Scientist: The target is a winged helix DNA-binding domain protein from Brevibacillus, possibly just one domain of it: MKQSLAFLQSFWAINRITSKLTQLDAADAGLTLQQLAILHVIRFHPELKTLKQVTDRLLTAKSTLSISIDGLVTLGYLTREPSQDRRETILSLTPEGHKLSQTINNHSSAHHVMETALQSMDPEDVDTLLRLLKSLHTQLNSLKTGVH

The starting design is a 67-residue minibinder: SLLAMLLIFALSARMQRYIINTGSEEAQALYEEFADKVDEAIENEASDEEKMAIFKEYNEKFEEIKQ

Modelled complex:
């Protein structure tokens, strides 16, 4: 089997498992996957304060993102407030939203399974794997940009 | 060969974007069925023809959902 095919099939399999575990984490929290992603972005990227900034980070349709944010506001996990010049919408975690995000982070099935799998591997092999994945990502970005 | 997996990845990306943009429960169910079939094909070392057949079937079903 060609190395490119073997890589793509391995990448598919790993991505499929991690996506399923992440969907379970979202369901356990009473959230959609998109809502979980929104909470994660706001929790771990507090510099991203506006609806536009979150939209740009998640690379998703603005209308769909607004629907998911409305759901989070209704659930009591986010607030919407106008910016000082009222040109932008500021998103903030409520105390309940911060607590939920912390609980998910601490008890995530996806995080636990990934940690357990990596911990069962030789630490030097894990470090090498992470370095090689970063190198591949860099090479693919470079070759994509240079395609003419 | 590689083409079947590239097309499967492309269809997967299109379906997931559609689900995110629309919230379609029908598309979500179709995606899970599609992804389960790809998982099984990889595990069973399915031929490129078999993988291409999965792509063609689910691409057609996905286009029907969008109508």
């Amino acid at each position: 089997m060609k190395q490119s095919l073997a890589f793509l099939q391995s990448f598919w399999a790993i991505n499929r498992i991690t996506s399923k575990l992440t969907q379970l984490d979202a369901a356990d929290a009473g959230l959609t996957l998109q809502q979980l992603a929104i909470l994660h972005v706001i929790r771990f990227h507090p510099e991203l304060k506006t609806l536009k900034q979150v939209t740009d980070r998640l690379l998703t349709a603005k209308s769909t993102l607004s629907i998911s944010i409305d759901g989070l506001v209704t659930l009591g996990y986010l607030t919407r407030e106008p910016s000082q010049d009222r040109r932008e919408t500021i998103l903030s975690l409520t105390p309940e939203g911060h607590k939920l995000s912390q609980t998910i982070n601490n008890h995530s099935s996806a995080h636990h399974v990934m940690e357990t799998a990596l911990q069962s591997m030789d630490p030097e092999d894990v470090d090498t794997l992470l370095r090689l994945l970063k190198s591949l990502h860099t090479q693919l970005n470079s070759l994509k940009t240079g395609v003419h | 060969s590689l083409l079947a997996m590239l097309l499967i990845f492309a269809l997967s990306a299109r379906m997931q974007r559609y689900i995110i943009n629309t919230g379609s429960e029908e598309a979500q169910a179709l995606y899970e069925e599609f992804a389960d079939k790809v998982d099984e094909a990889i595990e069973n070392e399915a031929s490129d023809e078999e993988k291409m057949a999965i792509f063609k079937e689910y691409n057609e079903k996905f286009e029907e959902i969008k109508q």

What is the site like?

Colleague: It is mostly helical, taking in the target's stretch from Lys2 to Gln23, the region around Leu33 and Gln34, and a patch near Leu59 and Thr60. The starting binder has no reliably predicted position on the target. All structures and binding changes here are computed by a model, not measured.

Scientist: What does Phe9→His + Ala35→Gly + Lys56→Glu do to the binder?

Colleague: Predicted affinity is essentially unchanged. These substitutions, one in each helix, leave the binder's placement uncertain, so there are no contacts to interpret. The starting design remains the incumbent, meaning the best so far.

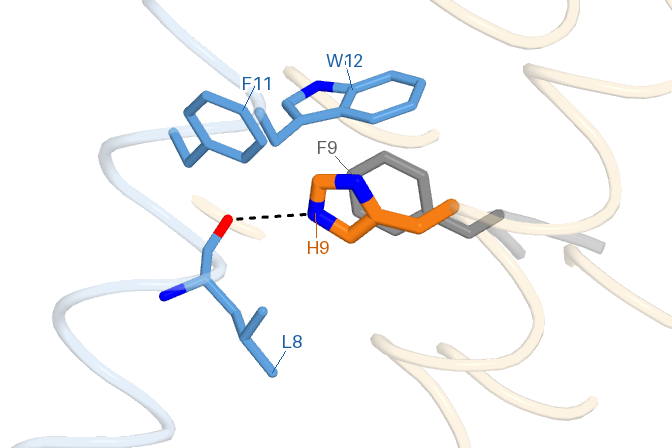
Phe9→His with target Leu8, Phe11 and Trp12; close-ups show the old side chain in gray, the new in orange and target residues in blue. Here and below, any dashes link polar atoms that lie close in one sampled model; the text counts only contacts that most of the models share.

Scientist: And Gln16→Trp + Thr22→Lys?

Colleague: That is predicted to bind about the same. Even with these larger side chains on its first helix, the binder finds no dependable position, and neither substitution is kept.

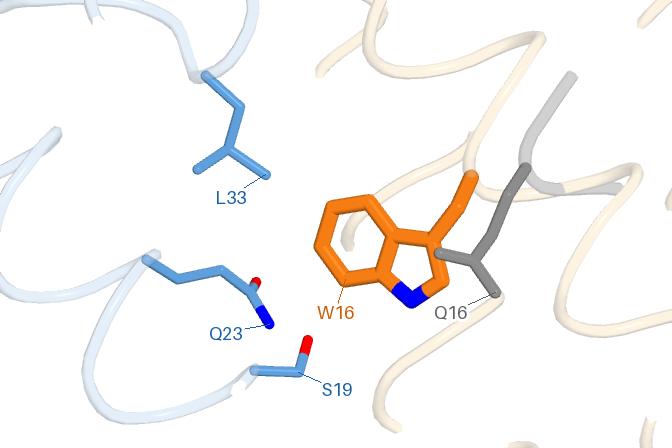
Gln16→Trp with target Ser19, Gln23 and Leu33.

Scientist: What about Gln16→Trp + Glu32→Asn?

Colleague: This design is predicted to bind better and becomes the incumbent. A defined interface appears: the binder's Trp16 rests against target Ser19, Thr22 and Leu33, while its Asn32 hydrogen-bonds to target Gln23 and, through its own backbone, to Arg16. A broad ring suits nonpolar surface, and an amide suits a glutamine partner. Trp16 was not enough in the previous step, but Asn32 is untested alone, so the pair shares the credit.

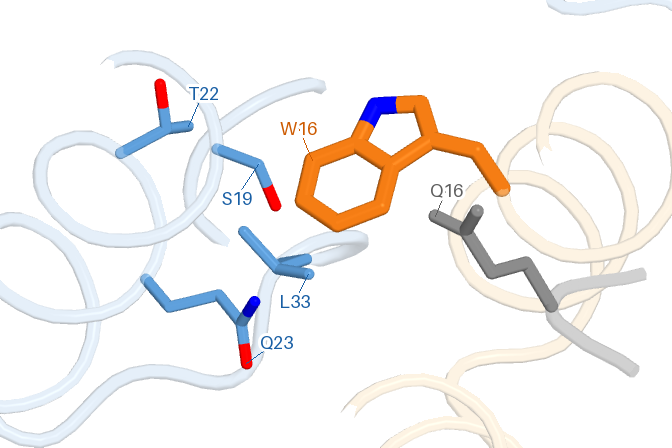
Gln16→Trp with target Ser19, Thr22, Gln23 and Leu33.

Scientist: How does Leu2→Val fare?

Colleague: Predicted affinity holds steady. Near the start of the binder's first helix, leucine touches target Ser4 and Leu5; valine does likewise and also meets Leu8. That brings no evident benefit, so Leu2 stays.

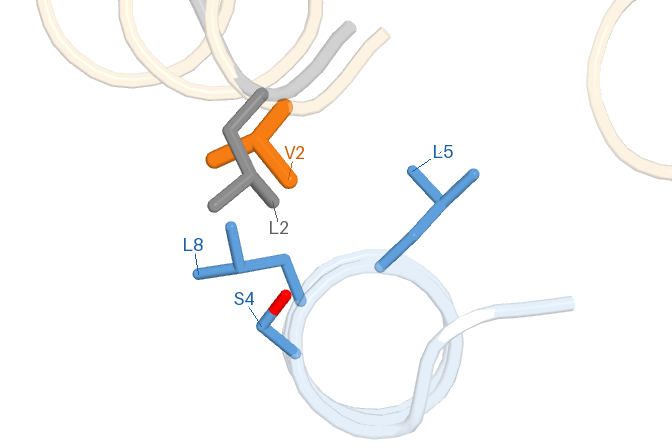
Leu2→Val with target Ser4, Leu5 and Leu8.

Scientist: What happens with Thr22→Lys by itself?

Colleague: It is expected to enhance affinity, and it joins the incumbent. Both threonine and lysine only graze target Gln34 and Thr64, so the contacts don't explain the gain. The same substitution showed no benefit in a binder without a settled position, suggesting that context matters.

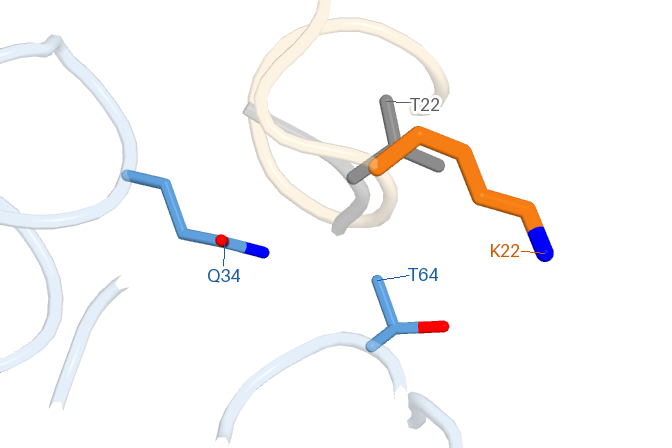
Thr22→Lys with target Gln34 and Thr64.

Scientist: And Leu2→Arg?

Colleague: It is neither a better nor a poorer predicted binder. Arginine keeps leucine's contacts with target Ser4 and Leu5 but misses Leu8, and the binder's Met5 loses touch with target Leu5. The position seems tolerant, and the incumbent stands.

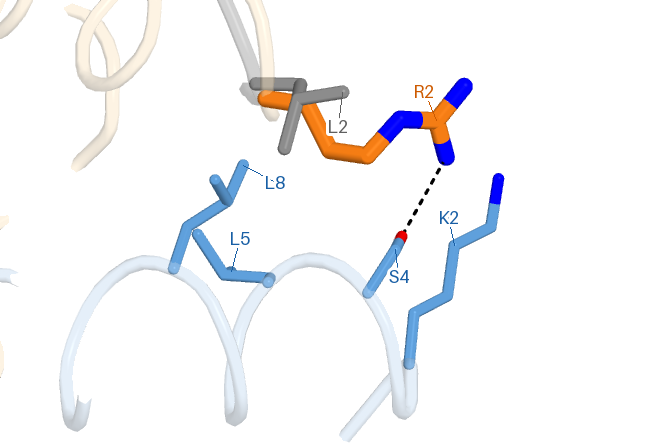
Leu2→Arg with target Lys2, Ser4, Leu5 and Leu8.

Scientist: What comes of Ile8→Gln + Ile20→Asn?

Colleague: Predicted affinity decreases sharply. In the incumbent, Ile8 lies against target Trp12, while Ile20 covers target Leu33 and offers a backbone hydrogen bond to Gln34. With both made polar, the binder can no longer be placed reliably. Amides are probably poor partners for those hydrophobic side chains, though either substitution could be responsible. Both isoleucines stay.

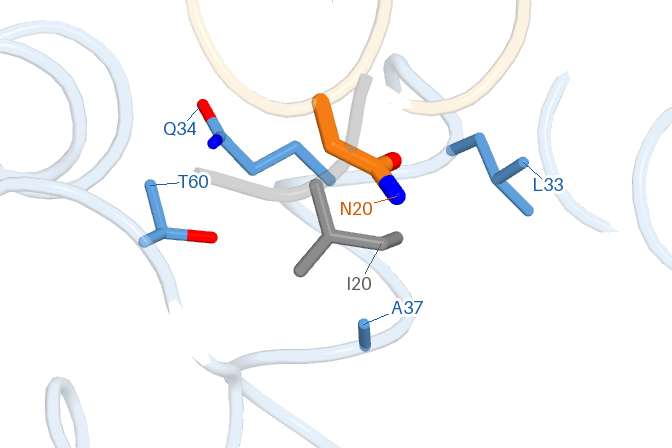
Ile20→Asn with target Leu33, Gln34, Ala37 and Thr60.

Scientist: How about Ile19→Phe + Ile42→Val?

Colleague: The pair is expected to reduce affinity and is dropped. Phe19 still meets target Leu33, but the binder's Gln28 no longer does. On the second helix, Val42 keeps isoleucine's contact with target Gln9 and loses Trp12. Valine may be too short, or the ring may displace its neighbour; this step cannot separate the two.

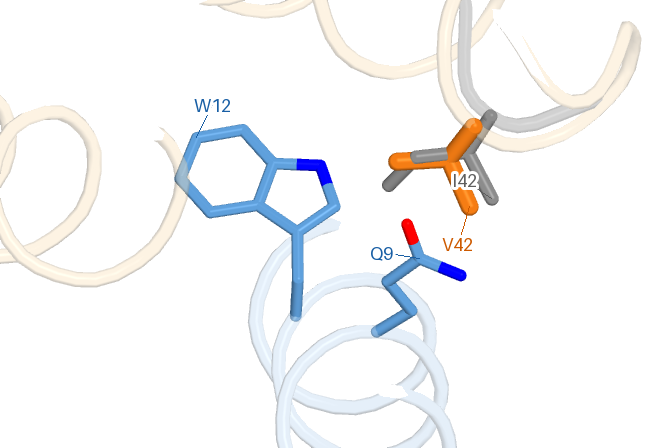
Ile42→Val with target Gln9 and Trp12.

Scientist: What does Phe9→Tyr do?

Colleague: It leaves predicted affinity about where it was. Phenylalanine nestles among target Leu8, Phe11 and Trp12. Tyrosine adds hydrogen bonding to the backbone of Leu8 and Trp12 but gives up Phe11, perhaps an even trade. Phe9 remains.

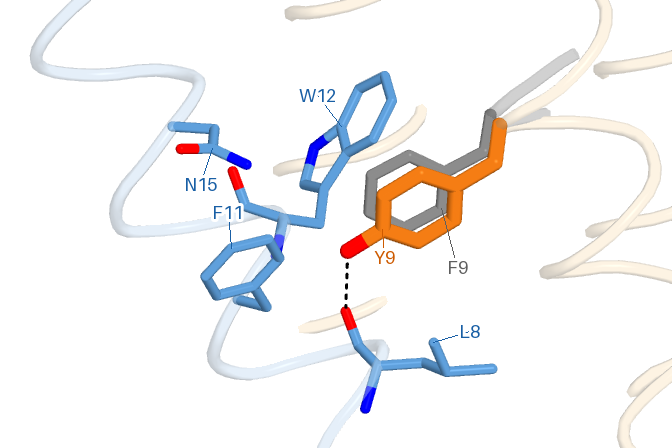
Phe9→Tyr with target Leu8, Phe11, Trp12 and Asn15.

Scientist: And Ser12→Thr + Ile19→Leu?

Colleague: That makes a poorer predicted binder, so neither is kept. Position 12 still touches target Trp12, and position 19 still touches target Leu33. The losses lie elsewhere: the binder's Trp16 parts from target Gln23, and its Gln28 from Leu33. Modest changes in shape may be shifting how the helices sit.

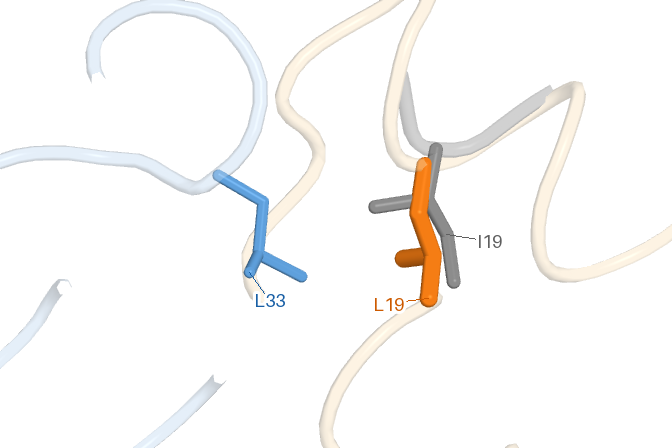
Ile19→Leu with target Leu33.

Scientist: What about Lys22→Arg + Asn32→Val?

Colleague: It is predicted to bind far worse, and the incumbent stands. The binder loses its defined position. Lys22 only brushed target Gln34 and Thr64, whereas Asn32 hydrogen-bonded to target Gln23 and Arg16. Valine has no polar side chain and is less comfortable in helices than many residues, making it a plausible cause, but Arg22 cannot be cleared.

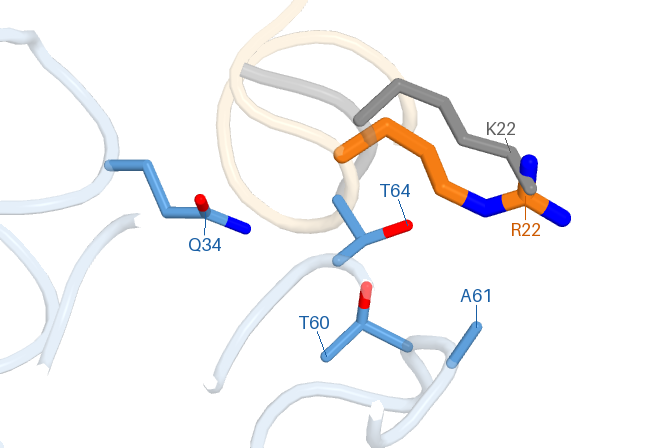
Lys22→Arg with target Gln34, Thr60, Ala61 and Thr64.

Scientist: How does Phe9→Ile compare?

Colleague: It is predicted to bind much as the incumbent does, and is not adopted. Isoleucine retains target Leu8 and Phe11 while losing Trp12. Apparently this position does not require an aromatic ring.

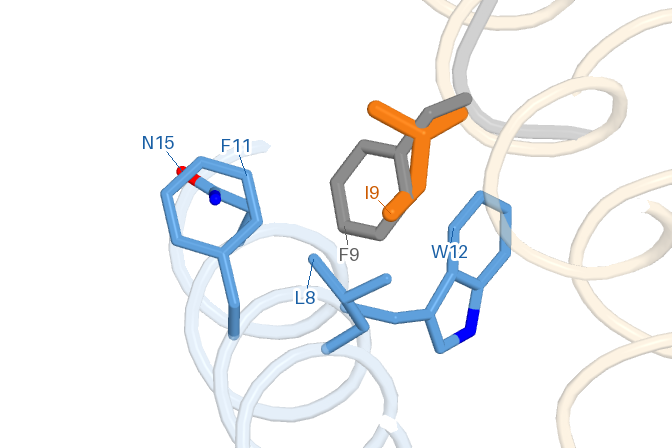
Phe9→Ile with target Leu8, Phe11, Trp12 and Asn15.

Scientist: And Phe9→His + Ala35→Gly?

Colleague: Predicted affinity increases, and both enter the incumbent. His9 keeps phenylalanine's contacts with target Phe11 and Trp12 and hydrogen-bonds to the backbone of Leu8. Ala35 leaned on target Trp12 and Arg16; Gly35 instead accepts a backbone hydrogen bond from Arg16, perhaps because removing the methyl makes room. The binder's Met5 also gains target Leu8. Neither substitution is isolated, and the pair showed no benefit earlier, alongside Lys56→Glu in the starting design.

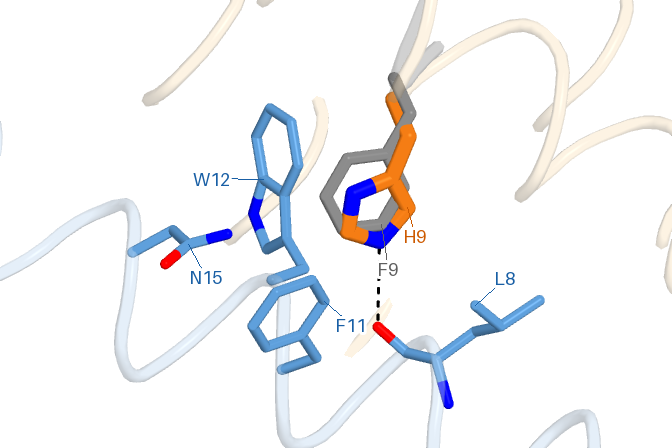
Phe9→His with target Leu8, Phe11, Trp12 and Asn15.

Scientist: What does Leu2→Arg do in this background?

Colleague: There is no appreciable change in predicted affinity. Leucine touches target Ser4 and Leu5, while arginine makes no lasting contact, suggesting that those interactions contribute little. Leu2 is retained.

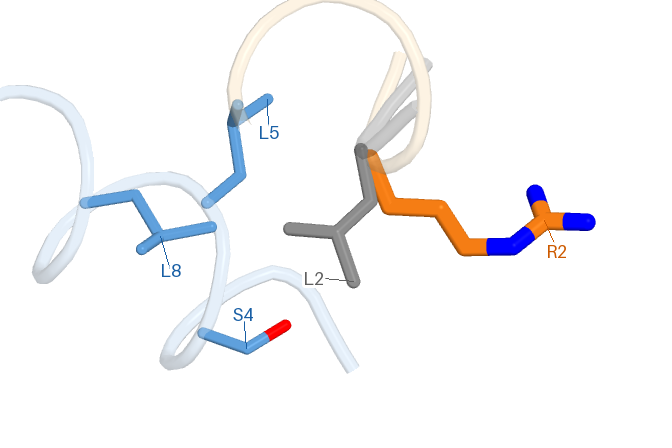
Leu2→Arg with target Ser4, Leu5 and Leu8.

Scientist: And Ser12→Thr alone?

Colleague: The design is predicted to bind worse, so serine stays. Either residue touches target Trp12, but with threonine, target Arg16 loses its hydrogen bond to the binder's Gly35 and its close packing with Asp39. The added methyl may crowd this region. It could also account for the earlier decline with Ile19→Leu, so leucine need not have been at fault.

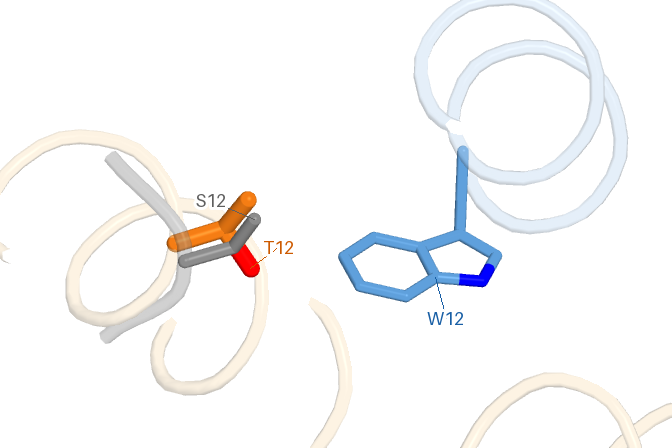
Ser12→Thr with target Trp12.

Scientist: What follows from Leu2→Arg + Ala13→Asn + Asn21→Arg?

Colleague: Together they are expected to enhance affinity, and all are carried forward. Arg2 still touches target Leu5 and now hydrogen-bonds to Ser4, though it sits near the like charge of target Lys2. Position 13 has no persistent contact before or after. Arg21 preserves asparagine's hydrogen bonds, from its own backbone to target Gln34 and Thr60 and to the backbone of Leu59, while its longer side chain lies along Leu59 instead of Thr60. Since Leu2→Arg alone was neutral, the other substitutions probably matter, but their shares are unknown.

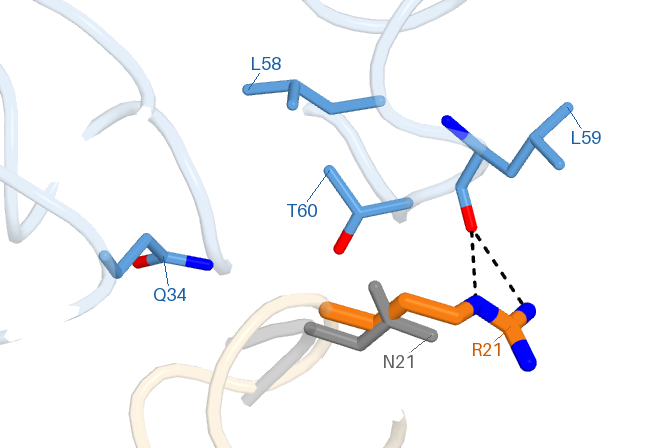
Asn21→Arg with target Gln34, Leu58, Leu59 and Thr60.

Scientist: What about Gly23→Thr?

Colleague: Predicted affinity decreases, and glycine stays. In the binder's loop, Gly23 scarcely meets target Gln34. Threonine hydrogen-bonds to it and contacts target Thr32, yet the binder's Ile19 and Gln28 both lose target Leu33. Glycine may permit a turn that keeps them in place, which seems worth more than the new contacts.

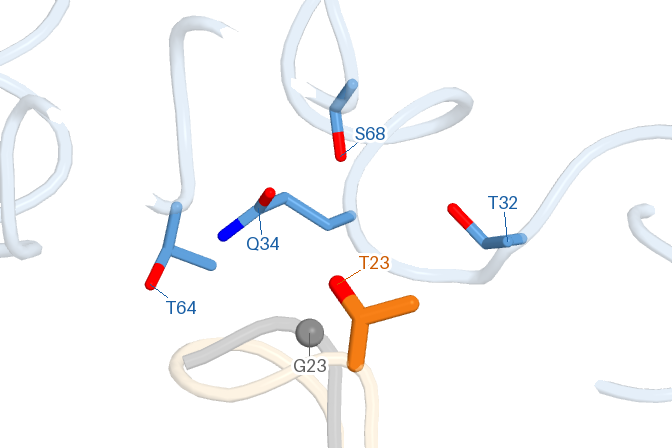
Gly23→Thr with target Thr32, Gln34, Thr64 and Ser68.

Scientist: Which design is best overall?

Colleague: The incumbent, carrying Leu2→Arg + Phe9→His + Ala13→Asn + Gln16→Trp + Asn21→Arg + Thr22→Lys + Glu32→Asn + Ala35→Gly. It is predicted to bind far better than the start, with a confidently modelled interface.

Its sequence is: SRLAMLLIHALSNRMWRYIIRKGSEEAQALYNEFGDKVDEAIENEASDEEKMAIFKEYNEKFEEIKQ

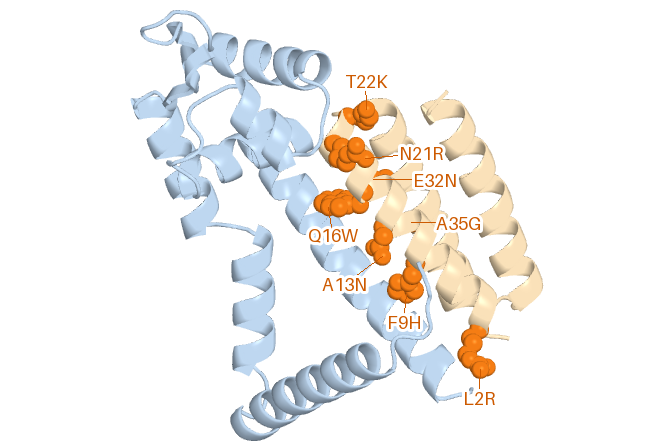
The whole final complex, with the target pale blue, the binder pale orange and side chains that differ from the start as orange spheres.

Scientist: So what does this target want from a binder?

Colleague: The predictions favor close, largely hydrophobic cover for target Trp12 and Leu33. The binder surrounds Trp12 with Met5, Ile8, His9, Phe34, Val38 and Ile42, plus a small serine at 12. It meets Leu33 with a broad ring at 16, isoleucines at 19 and 20, and Gln28.

Polar partners complete the interface. Target Arg16 forms salt bridges with the binder's Asp36 and Asp39 and reaches the backbone at Asn32 and Gly35. Target Gln23 pairs with the amides of Gln28 and Asn32, while the binder's Arg21 engages the target's Leu59 and Thr60 loop. Lysine is favored at binder position 22 for unclear reasons, and positions 2 and 9 accept varied side chains.

The clearest things to avoid are threonine in place of the binder's Ser12 or Gly23. Paired substitutions also argue against making positions 8 and 20 polar, combining Phe19 with Val42, or combining Arg22 with Val32. In these predictions, a new contact is a poor bargain if it disturbs the cover over target Leu33.